User: These are the two sequences I have. The target is a bacterial GIY-YIG domain-containing protein: MRDHNYFVYILASKSRTLYVGVTNNLERRIYEHKQKLIKGFTAKYRIDRLVHYEHTEGIEGAIAREKQIKGWLREKKVALIEMYNPTWEDLTPSELKQLTP
The starting binder is an antibody Fv: VH: DVQLQESGPSLVKPSQTLSLTCSVTGDSVSSRFWSWIRKFPGNRLEYMGYVSLSGETNYNPSLKSRISITRDTSKNQYYLDLNSVTTEDTATYYCANAAGFYWGQGTLVTVSA VL: DIVLTQSPATLSVTPGNSVSLSCRASQSISIYFHWYQQKSHESPRLLIKYISRLASGIPSRFSGSGSGTDFTLSINSVETEDFGMYFCQQNEGGRLTFGGGTKLEIK

Predicted complex (target, then binder):
Amino acid sequence: MRDHNYFVYILASKSRTLYVGVTNNLERRIYEHKQKLIKGFTAKYRIDRLVHYEHTEGIEGAIAREKQIKGWLREKKVALIEMYNPTWEDLTPSELKQLTP
Amino acid sequence: DVQLQESGPSLVKPSQTLSLTCSVTGDSVSSRFWSWIRKFPGNRLEYMGYVSLSGETNYNPSLKSRISITRDTSKNQYYLDLNSVTTEDTATYYCANAAGFYWGQGTLVTVSA
Amino acid sequence: DIVLTQSPATLSVTPGNSVSLSCRASQSISIYFHWYQQKSHESPRLLIKYISRLASGIPSRFSGSGSGTDFTLSINSVETEDFGMYFCQQNEGGRLTFGGGTKLEIK
Repeated sequence: MRDHNYFVYILASKSRTLYVGVTNNLERRIYEHKQKLIKGFTAKYRIDRLVHYEHTEGIEGAIAREKQIKGWLREKKVALIEMYNPTWEDLTPSELKQLTP
Repeated sequence: DVQLQESGPSLVKPSQTLSLTCSVTGDSVSSRFWSWIRKFPGNRLEYMGYVSLSGETNYNPSLKSRISITRDTSKNQYYLDLNSVTTEDTATYYCANAAGFYWGQGTLVTVSA
Repeated sequence: DIVLTQSPATLSVTPGNSVSLSCRASQSISIYFHWYQQKSHESPRLLIKYISRLASGIPSRFSGSGSGTDFTLSINSVETEDFGMYFCQQNEGGRLTFGGGTKLEIK
């Protein structure tokens, strides 16, 4: 039986412009962002570096967490990122990195 | 680059307060979460707690009523106060960022009569 | 809290041989898992971050692997400067804990 997997994530551009999202398939969503298959803000500003993510099994909890983070001022989002990823690395899973150049 | 340096006494008597200072360079103390970590004789590491951007703290429950972590943004420093120490608090104390990627050099504090 | 259990507690090795150090977690960890090296009279040094990524300046003879609850640090062809303590660390959900350490010593 496949578990329910939901992810709340933060993307950053090279200049650290941030985007907060939620998905049930993190690897596919990151691939879509990196290939600019999602038109809009993230494609326009090249916001495709995965700088933070959180896993949960409950969709209502994931949506609530996404909304919570979206409502934060930038400095609080930065603090969350730097609590876990102080070097601002692209955390894209290894399998996905092999599929993208 | 971020650099951290501990300062404070190397000897504290039982029942007194252990007070340490961490000086931060290469980054602002107000821009990150900062922590204290200690290493006991016998090489066990214990995460003591952190202070957030807003000044909120999160302490290891084993220390909760005895520990205080504070900061001074004008001096770019943050502090550890550990009350009512015993010989069991003898350890090397490190300041670090909350994630544990940047560490100070450490300072040995001995608690003895 | 997530308990990290490192084994063995002490590992004696002749320089030039390869070793593996184990860290087992009481709960599953996503990617917020790191390895540190600490030599005598030094502060801990970040060695491997996010399970398998070498920290800056760390030689390629070090590698990390694992997922879920089981993690391994491998050292290919141990050198004399590698002796010391090795700690695993997790930061899942911000409740940071360390393993008990493995002492790597000369045989």
Where does it sit on the target, and what holds it there?

Reply: It covers a helix stretch with A79, E82, M83 and Y84, the loop after it (N85, P86, T87, then E89 to T92), and strand residues H52 and Y53. Each binder chain is numbered straight through from its first residue.

VH lies over the helix and P86. R32 forms a salt bridge with E82, F33 packs against A79 and M83, Y50 and A98 touch M83, L53 rests on A79, and A99 and F101 cover P86. VL takes the other side. I31 and Y32 sit on Y53 and L91, K49 and R53 pair with E89, Y50 bonds to N85 and the backbone of Y84, and N91 and G94 meet M83 and Y84. So the site mixes greasy patches with acidic ones. All of this, including every effect discussed below, comes from computed structures and scoring of their interfaces, not from measurement.

User: Start with VL R53Q in CDR-L2 together with VL G94R in CDR-L3. What does this variant do?

Reply: Predicted affinity falls sharply, so the starting design remains the best. R53 had a salt bridge with E89 and a hydrogen bond to the backbone of D90, though it also sat near the like-charged K97. G94 gave a backbone hydrogen bond to Y84. The variant's placement is too uncertain to show new contacts. Neutral glutamine cannot replace the salt bridge, which may contribute, but the two mutations are not separated here.

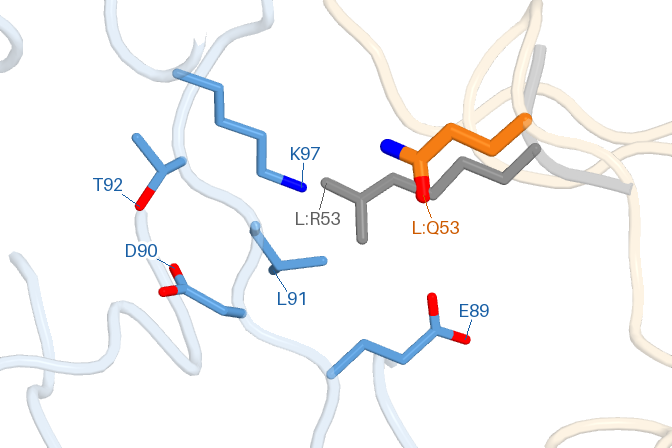
VL R53Q near target residues E89, D90, L91, T92 and K97, laid onto the earlier design's pose, with the old side chain gray, the new one orange and the target blue. The close-ups each come from a single predicted structure, whose polar contacts are dashed; the text goes by what most predictions agree on, which may be fewer bonds.

User: Now VL N91D alone, in CDR-L3, where N91 faces M83 and Y84.

Reply: This one brings a large drop in predicted affinity and is not kept. N91's side chain hydrogen-bonds to the backbone of M83 and packs on Y84; for D91, no reliable contacts can be read. The likely problem is the new negative charge, in a site that already contains the target's E82 and E89.

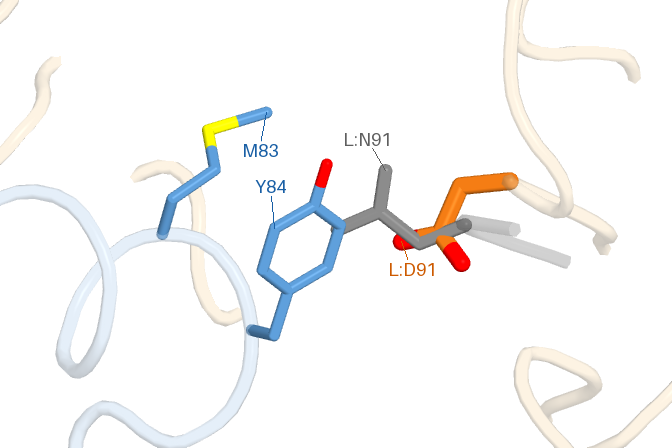
VL N91D beside target residues M83 and Y84, laid onto the earlier design's pose.

User: What about VL Y32F in CDR-L1 with VL N91R?

Reply: Predicted affinity is essentially unchanged, and the best design so far stays in place. F32 still packs on Y84 and L91 but loses the side-chain hydrogen bond to the backbone of Y53. R91 gives up the bond to M83's backbone, yet packs on both M83 and Y84. Perhaps the contact kept by the aromatic ring and by arginine's long chain offsets the lost bonds.

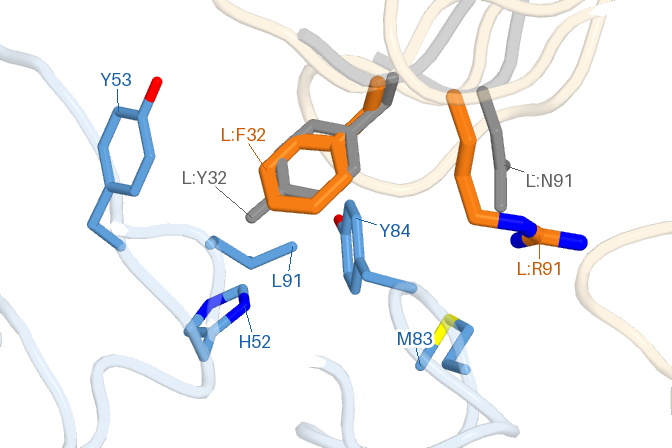
VL Y32F and N91R with target residues H52, Y53, M83, Y84 and L91.

User: Take VL G94I by itself, in CDR-L3.

Reply: Predicted affinity falls heavily, and the mutation is dropped. G94 contributes through its backbone, with a hydrogen bond to Y84. The model gives I94 no trustworthy position. Glycine has no side chain, so the likeliest trouble is isoleucine's added bulk in a tight spot.

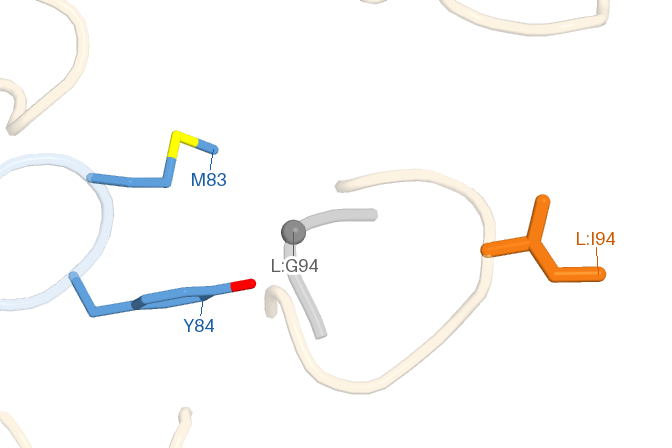
VL G94I near target residues M83 and Y84, laid onto the earlier design's pose.

User: VL Y32L and VL Y50P come together, one in CDR-L1 and the other in CDR-L2.

Reply: The variant loses a great deal of predicted affinity, so neither mutation is carried forward. Y32 packs on Y84 and L91 and bonds to the backbone of Y53. Y50 bonds to N85 and the backbone of Y84, and packs on N85, E89 and L91. Neither replacement has a polar group in its side chain to renew those hydrogen bonds, a plausible cause, though the shares of the two are unknown and the new pose is unclear.

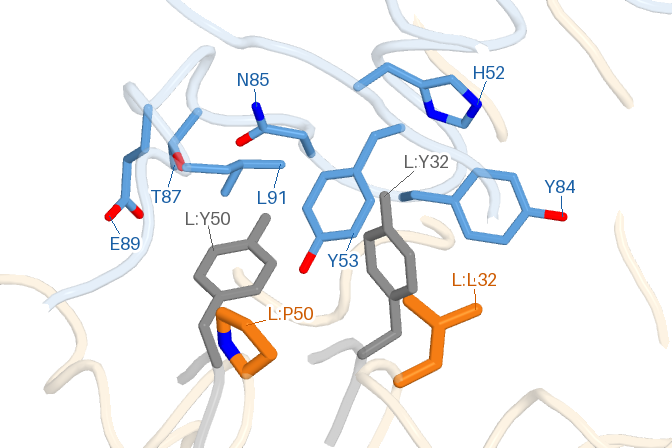
VL Y32L and Y50P around target residues H52, Y53, Y84, N85, T87, E89 and L91, laid onto the earlier design's pose.

User: And VL Y32L paired with VH F33R, in CDR-H1?

Reply: Again predicted affinity drops steeply, and the best design so far is untouched. F33 packs on A79 and M83, while Y32 has the contacts just described. The predicted complex is too unsettled to say where R33 or L32 goes. Arginine puts a charge where a greasy ring met greasy residues, which probably hurts, but Y32L may matter as much.

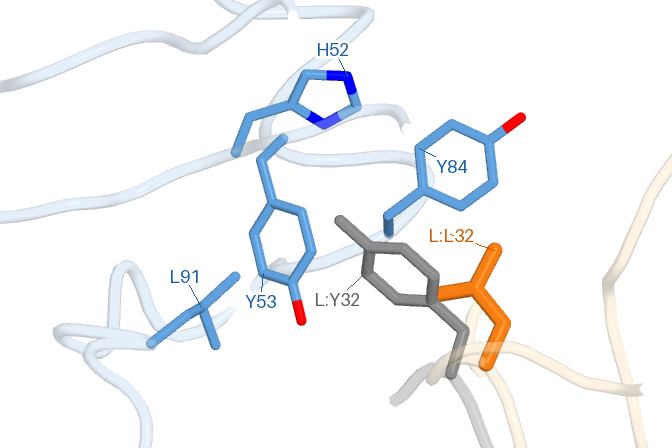
VL Y32L near target residues H52, Y53, Y84 and L91, laid onto the earlier design's pose.

User: Next is VH F101H on its own, in CDR-H3, over P86.

Reply: Predicted affinity goes down by a wide margin, and F101 stays. Its ring packs on P86, a contact that cannot be confirmed for H101. Histidine is also a ring, but a more polar one, and so probably a poorer partner for proline.

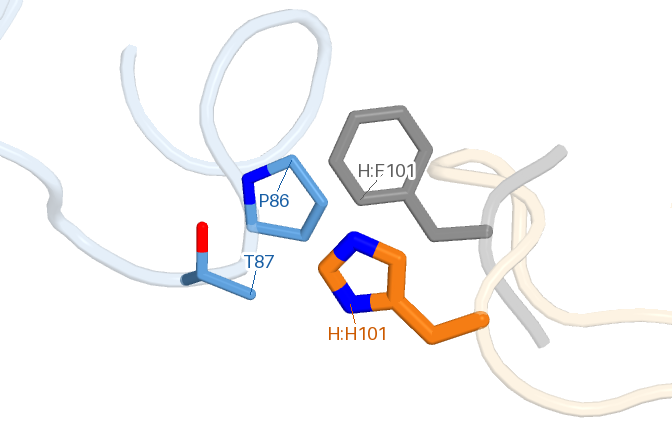
VH F101H beside target residues P86 and T87, laid onto the earlier design's pose.

User: How does VH S31A with VH R32W fare, both in CDR-H1?

Reply: Badly: predicted affinity falls far, and both mutations are left out. S31 only grazes E82, whereas R32 forms a salt bridge with it. The prediction is not sure enough to place A31 or W32. Tryptophan carries no charge to answer E82, which is the simplest explanation, although S31A was changed alongside it.

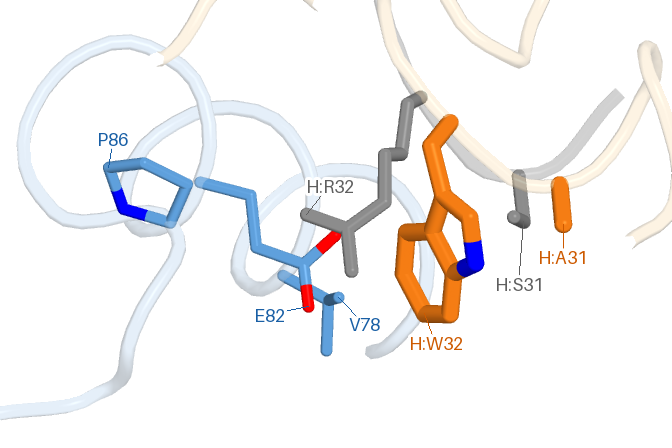
VH S31A and R32W near target residues V78, E82 and P86, laid onto the earlier design's pose.

User: Consider VH F33I with VL I31V, where both residues stay hydrophobic.

Reply: Predicted affinity falls, plainly though less severely than in the previous variant. Nothing is carried over. F33 packs on A79 and M83, and I31 on Y53 and L91; their replacements have no dependable contacts to report. Both new side chains are smaller, so thinner greasy contact is a reasonable guess, with no way to divide the loss.

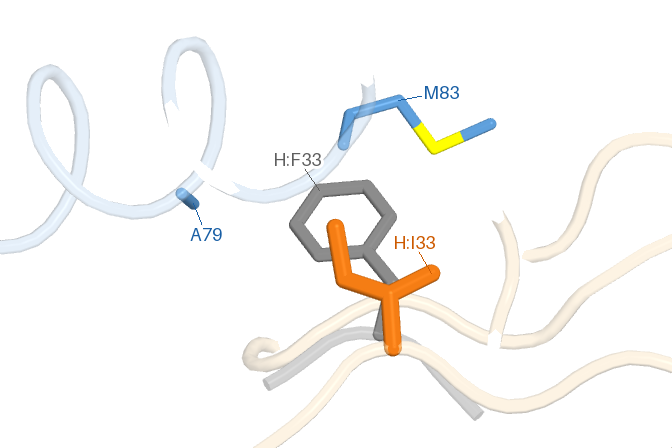
VH F33I beside target residues A79 and M83.

User: What follows from VH Y102M in CDR-H3 plus VL I31Q in CDR-L1?

Reply: A large fall in predicted affinity, so the best design so far is still the starting one. Y102 has only slight contact with T87, while I31 packs on Y53 and L91. The new arrangement cannot be read with confidence. Glutamine is polar where isoleucine was greasy, a likely cost, but Y102M could also contribute.

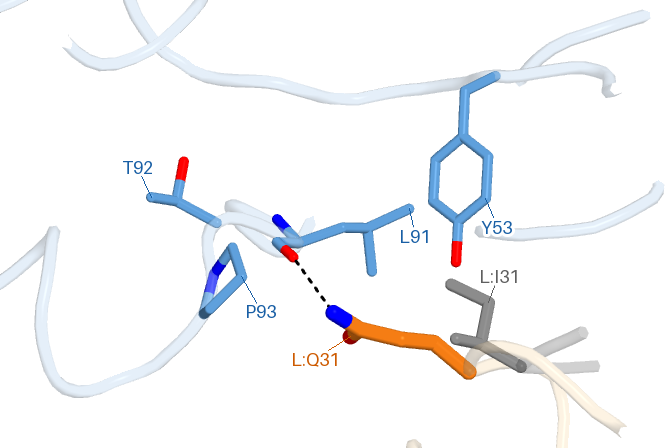
VL I31Q with target residues Y53, L91, T92 and P93.

User: Try VH A99N in CDR-H3 with VL E92K in CDR-L3. A99 lies on P86, and E92 has no steady contact.

Reply: Predicted affinity rises strongly, and both mutations are carried forward. N99 still packs on P86 and adds a side-chain hydrogen bond to the backbone of Y84. K92 only brushes Y84. Elsewhere, F33 and L53 now pack on E82, and R53 bonds to the backbone of L91, while VL Y50 loses its packing on E89 and G94 its backbone bond. The new bond from N99 and the switch from negative to positive charge near an acidic site may both help; this variant cannot rank them.

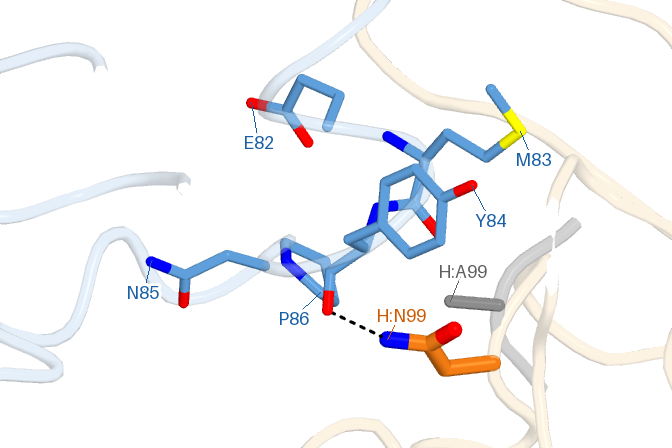
VH A99N with target residues E82, M83, Y84, N85 and P86.

User: On that design, what do VH F33Y and VL G93S do? G93 makes a backbone hydrogen bond to Y84.

Reply: They lower predicted affinity clearly, and the best design so far keeps F33 and G93. Y33 still packs on A79 and M83 but no longer on E82, and S93 keeps the backbone bond. L53 also leaves E82, and the bonds from N99 to Y84 and from R53 to L91 disappear, against one gain, Y50 packing on E89. Tyrosine's added polar hydroxyl may suit this greasy spot less well, though G93S could share the blame.

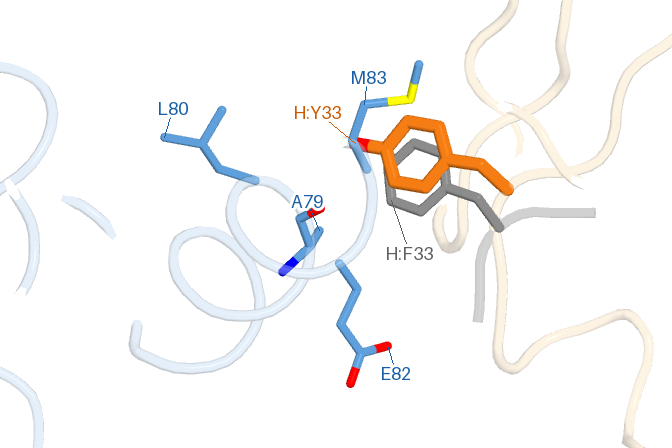
VH F33Y near target residues A79, L80, E82 and M83.

User: VL Y32L appears once more, now with VH Y102P in CDR-H3.

Reply: Predicted affinity falls by a large amount, and neither mutation is kept. Y102 barely reaches T87, while Y32 has its bond to Y53's backbone and its packing on Y84 and L91. The variant's own contacts remain unresolved. Losing the aromatic ring at VL 32 is a fair suspect, yet proline's rigidity in CDR-H3 could matter too.

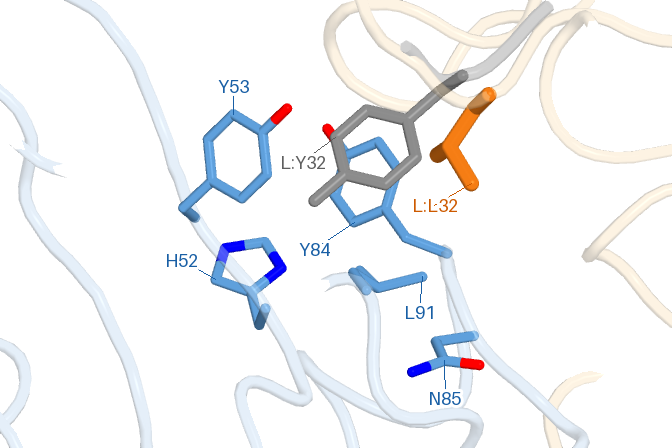
VL Y32L with target residues H52, Y53, Y84, N85 and L91, laid onto the earlier design's pose.

User: Now VL N91L and VL G93N, both in CDR-L3.

Reply: Predicted affinity rises clearly, and both join A99N and E92K in the best design so far. L91 loses the bond to M83's backbone but packs on M83 as well as Y84. N93 retains the backbone bond to Y84, and G94 regains its own. The side-chain bonds from N99 to Y84 and from R53 to L91 are lost. Greasy leucine against M83 and Y84 is a sensible reason for the gain, but G93N is not tested apart from it.

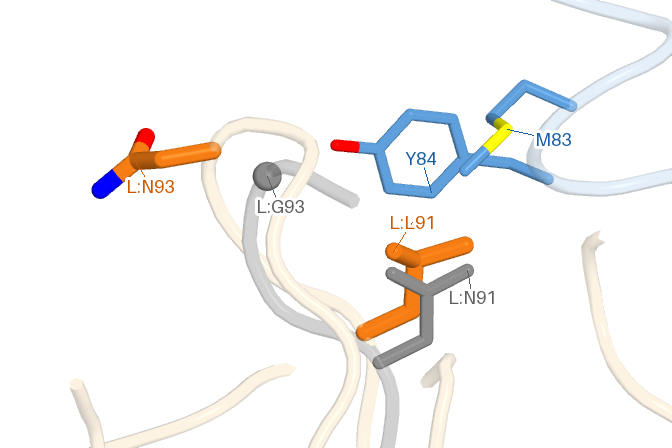
VL N91L and G93N beside target residues M83 and Y84.

User: What do VH Y50F, in CDR-H2, and VL N93V do?

Reply: Predicted affinity falls, and both are rejected. The contacts explain little: F50 still packs on M83, V93 keeps the backbone bond to Y84, and I31 even gains a backbone bond to Y53. The one listed loss is L91's packing on M83, which may be part of the cost.

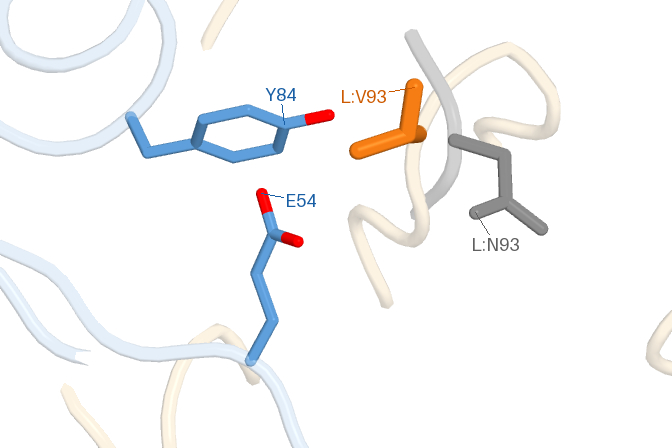
VL N93V near target residues E54 and Y84.

User: Next, VH R32L with VH A98I. In this design R32 only lightly touches E82 and P86, and A98 packs on M83.

Reply: The result is a severe fall in predicted affinity, so R32 and A98 remain. L32 merely grazes P86, and I98 still packs on M83, but the whole pose shifts and VL Y50 loses its packing on N85. Isoleucine's extra bulk may force that shift, though the loss of arginine's charge near E82 is bound up with it.

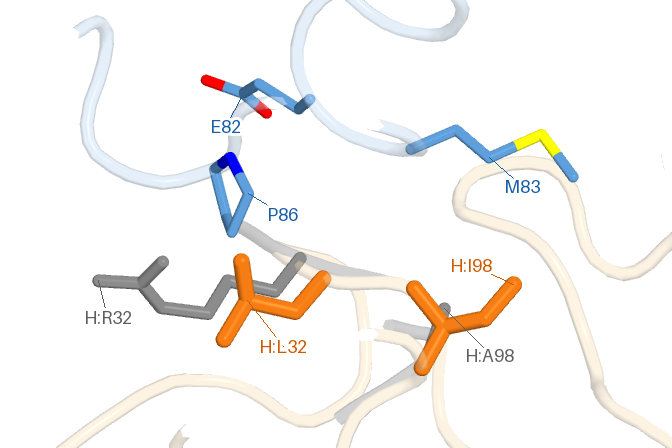
VH R32L and A98I with target residues E82, M83 and P86.

User: And VH R32N with VL N93T?

Reply: Predicted affinity drops steeply here too, and the best design so far does not change. N32 has no steady contact, while T93 keeps the backbone bond to Y84. Packing also disappears between F101 and P86, K49 and E89, and VL Y50 and N85. Asparagine is shorter and uncharged, so it probably answers E82 poorly, but N93T may add to the damage.

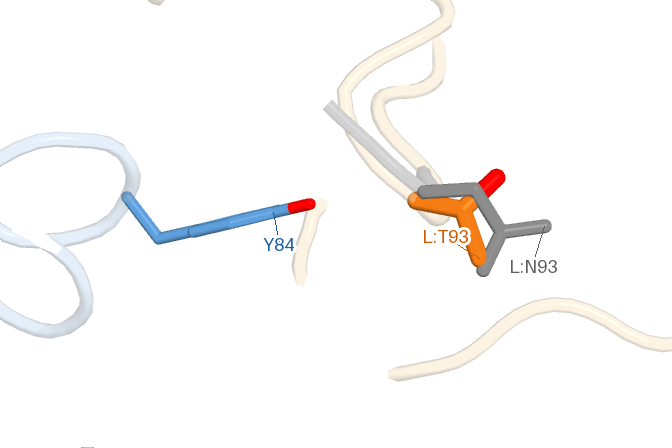
VL N93T beside target residue Y84.

User: VH A98G, alone, in CDR-H3 facing M83?

Reply: Predicted affinity rises clearly, and G98 is carried forward. The contact itself shrinks, since G98 barely meets M83 where A98 packed on it, so the gain does not come from more touching. A smaller residue may simply relieve crowding.

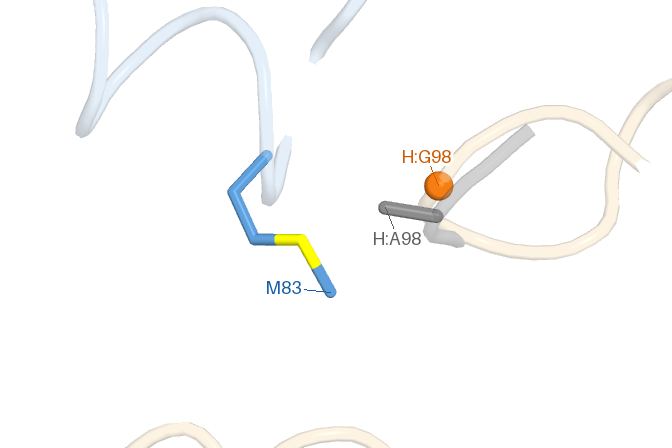
VH A98G near target residue M83.

User: Which design is the best overall, then?

Reply: It is this last one: the starting Fv with VH A98G and A99N, and VL N91L, E92K and G93N. Its predicted affinity is far above the start's, and its modelled interface is confident. R32 forms a salt bridge with E82 there, and VL Y32 bonds to H52 as well as to the backbone of Y53. Its sequence is: VH: DVQLQESGPSLVKPSQTLSLTCSVTGDSVSSRFWSWIRKFPGNRLEYMGYVSLSGETNYNPSLKSRISITRDTSKNQYYLDLNSVTTEDTATYYCANGNGFYWGQGTLVTVSA VL: DIVLTQSPATLSVTPGNSVSLSCRASQSISIYFHWYQQKSHESPRLLIKYISRLASGIPSRFSGSGSGTDFTLSINSVETEDFGMYFCQQLKNGRLTFGGGTKLEIK

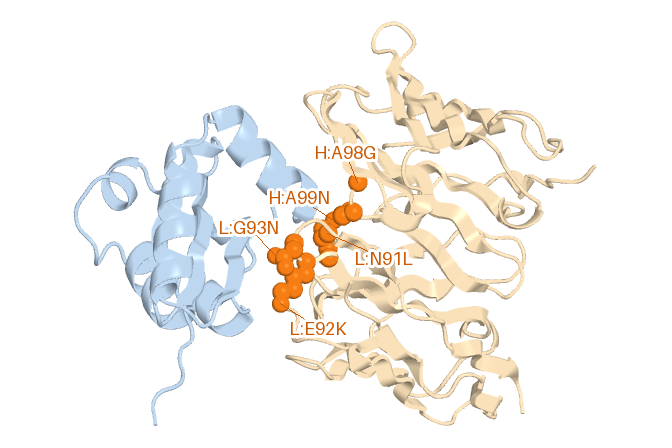
The whole final complex, with the target pale blue, the binder pale orange, and the side chains that differ from the start as orange spheres.

User: What does this target want from a binder?

Reply: The predictions favor matching each patch by character. Against the greasy surface of A79, M83 and P86, they favor phenylalanine at VH 33 and 101. Histidine at 101 fails alone; arginine, isoleucine and tyrosine at 33 all lose, though always with a partner mutation. VH 98 should be small: glycine beats alanine on its own, and isoleucine does badly in a pair.

For the acidic residues, keep arginine at VH 32 facing E82, since tryptophan, leucine and asparagine all accompany large losses. VL K49 and R53 face E89; K49 is never varied, and R53Q is tried only beside a harmful kind of change at G94.

Around Y84, VL 94 should stay glycine, and VL 91 favors leucine, tolerates arginine and rejects aspartate. VL 32 seems to need an aromatic ring, because phenylalanine holds level while leucine fails in every pairing. Isoleucine at VL 31 and tyrosine at VL 50 also look worth keeping, on paired evidence only.

Asparagine at VH 99 with lysine at VL 92 brings a large predicted gain, but the credit is shared, as it is for asparagine at VL 93 with leucine at 91. Above all, avoid new negative charge near E82 and E89, polar groups over the greasy patch, and bulk where the fit is tight.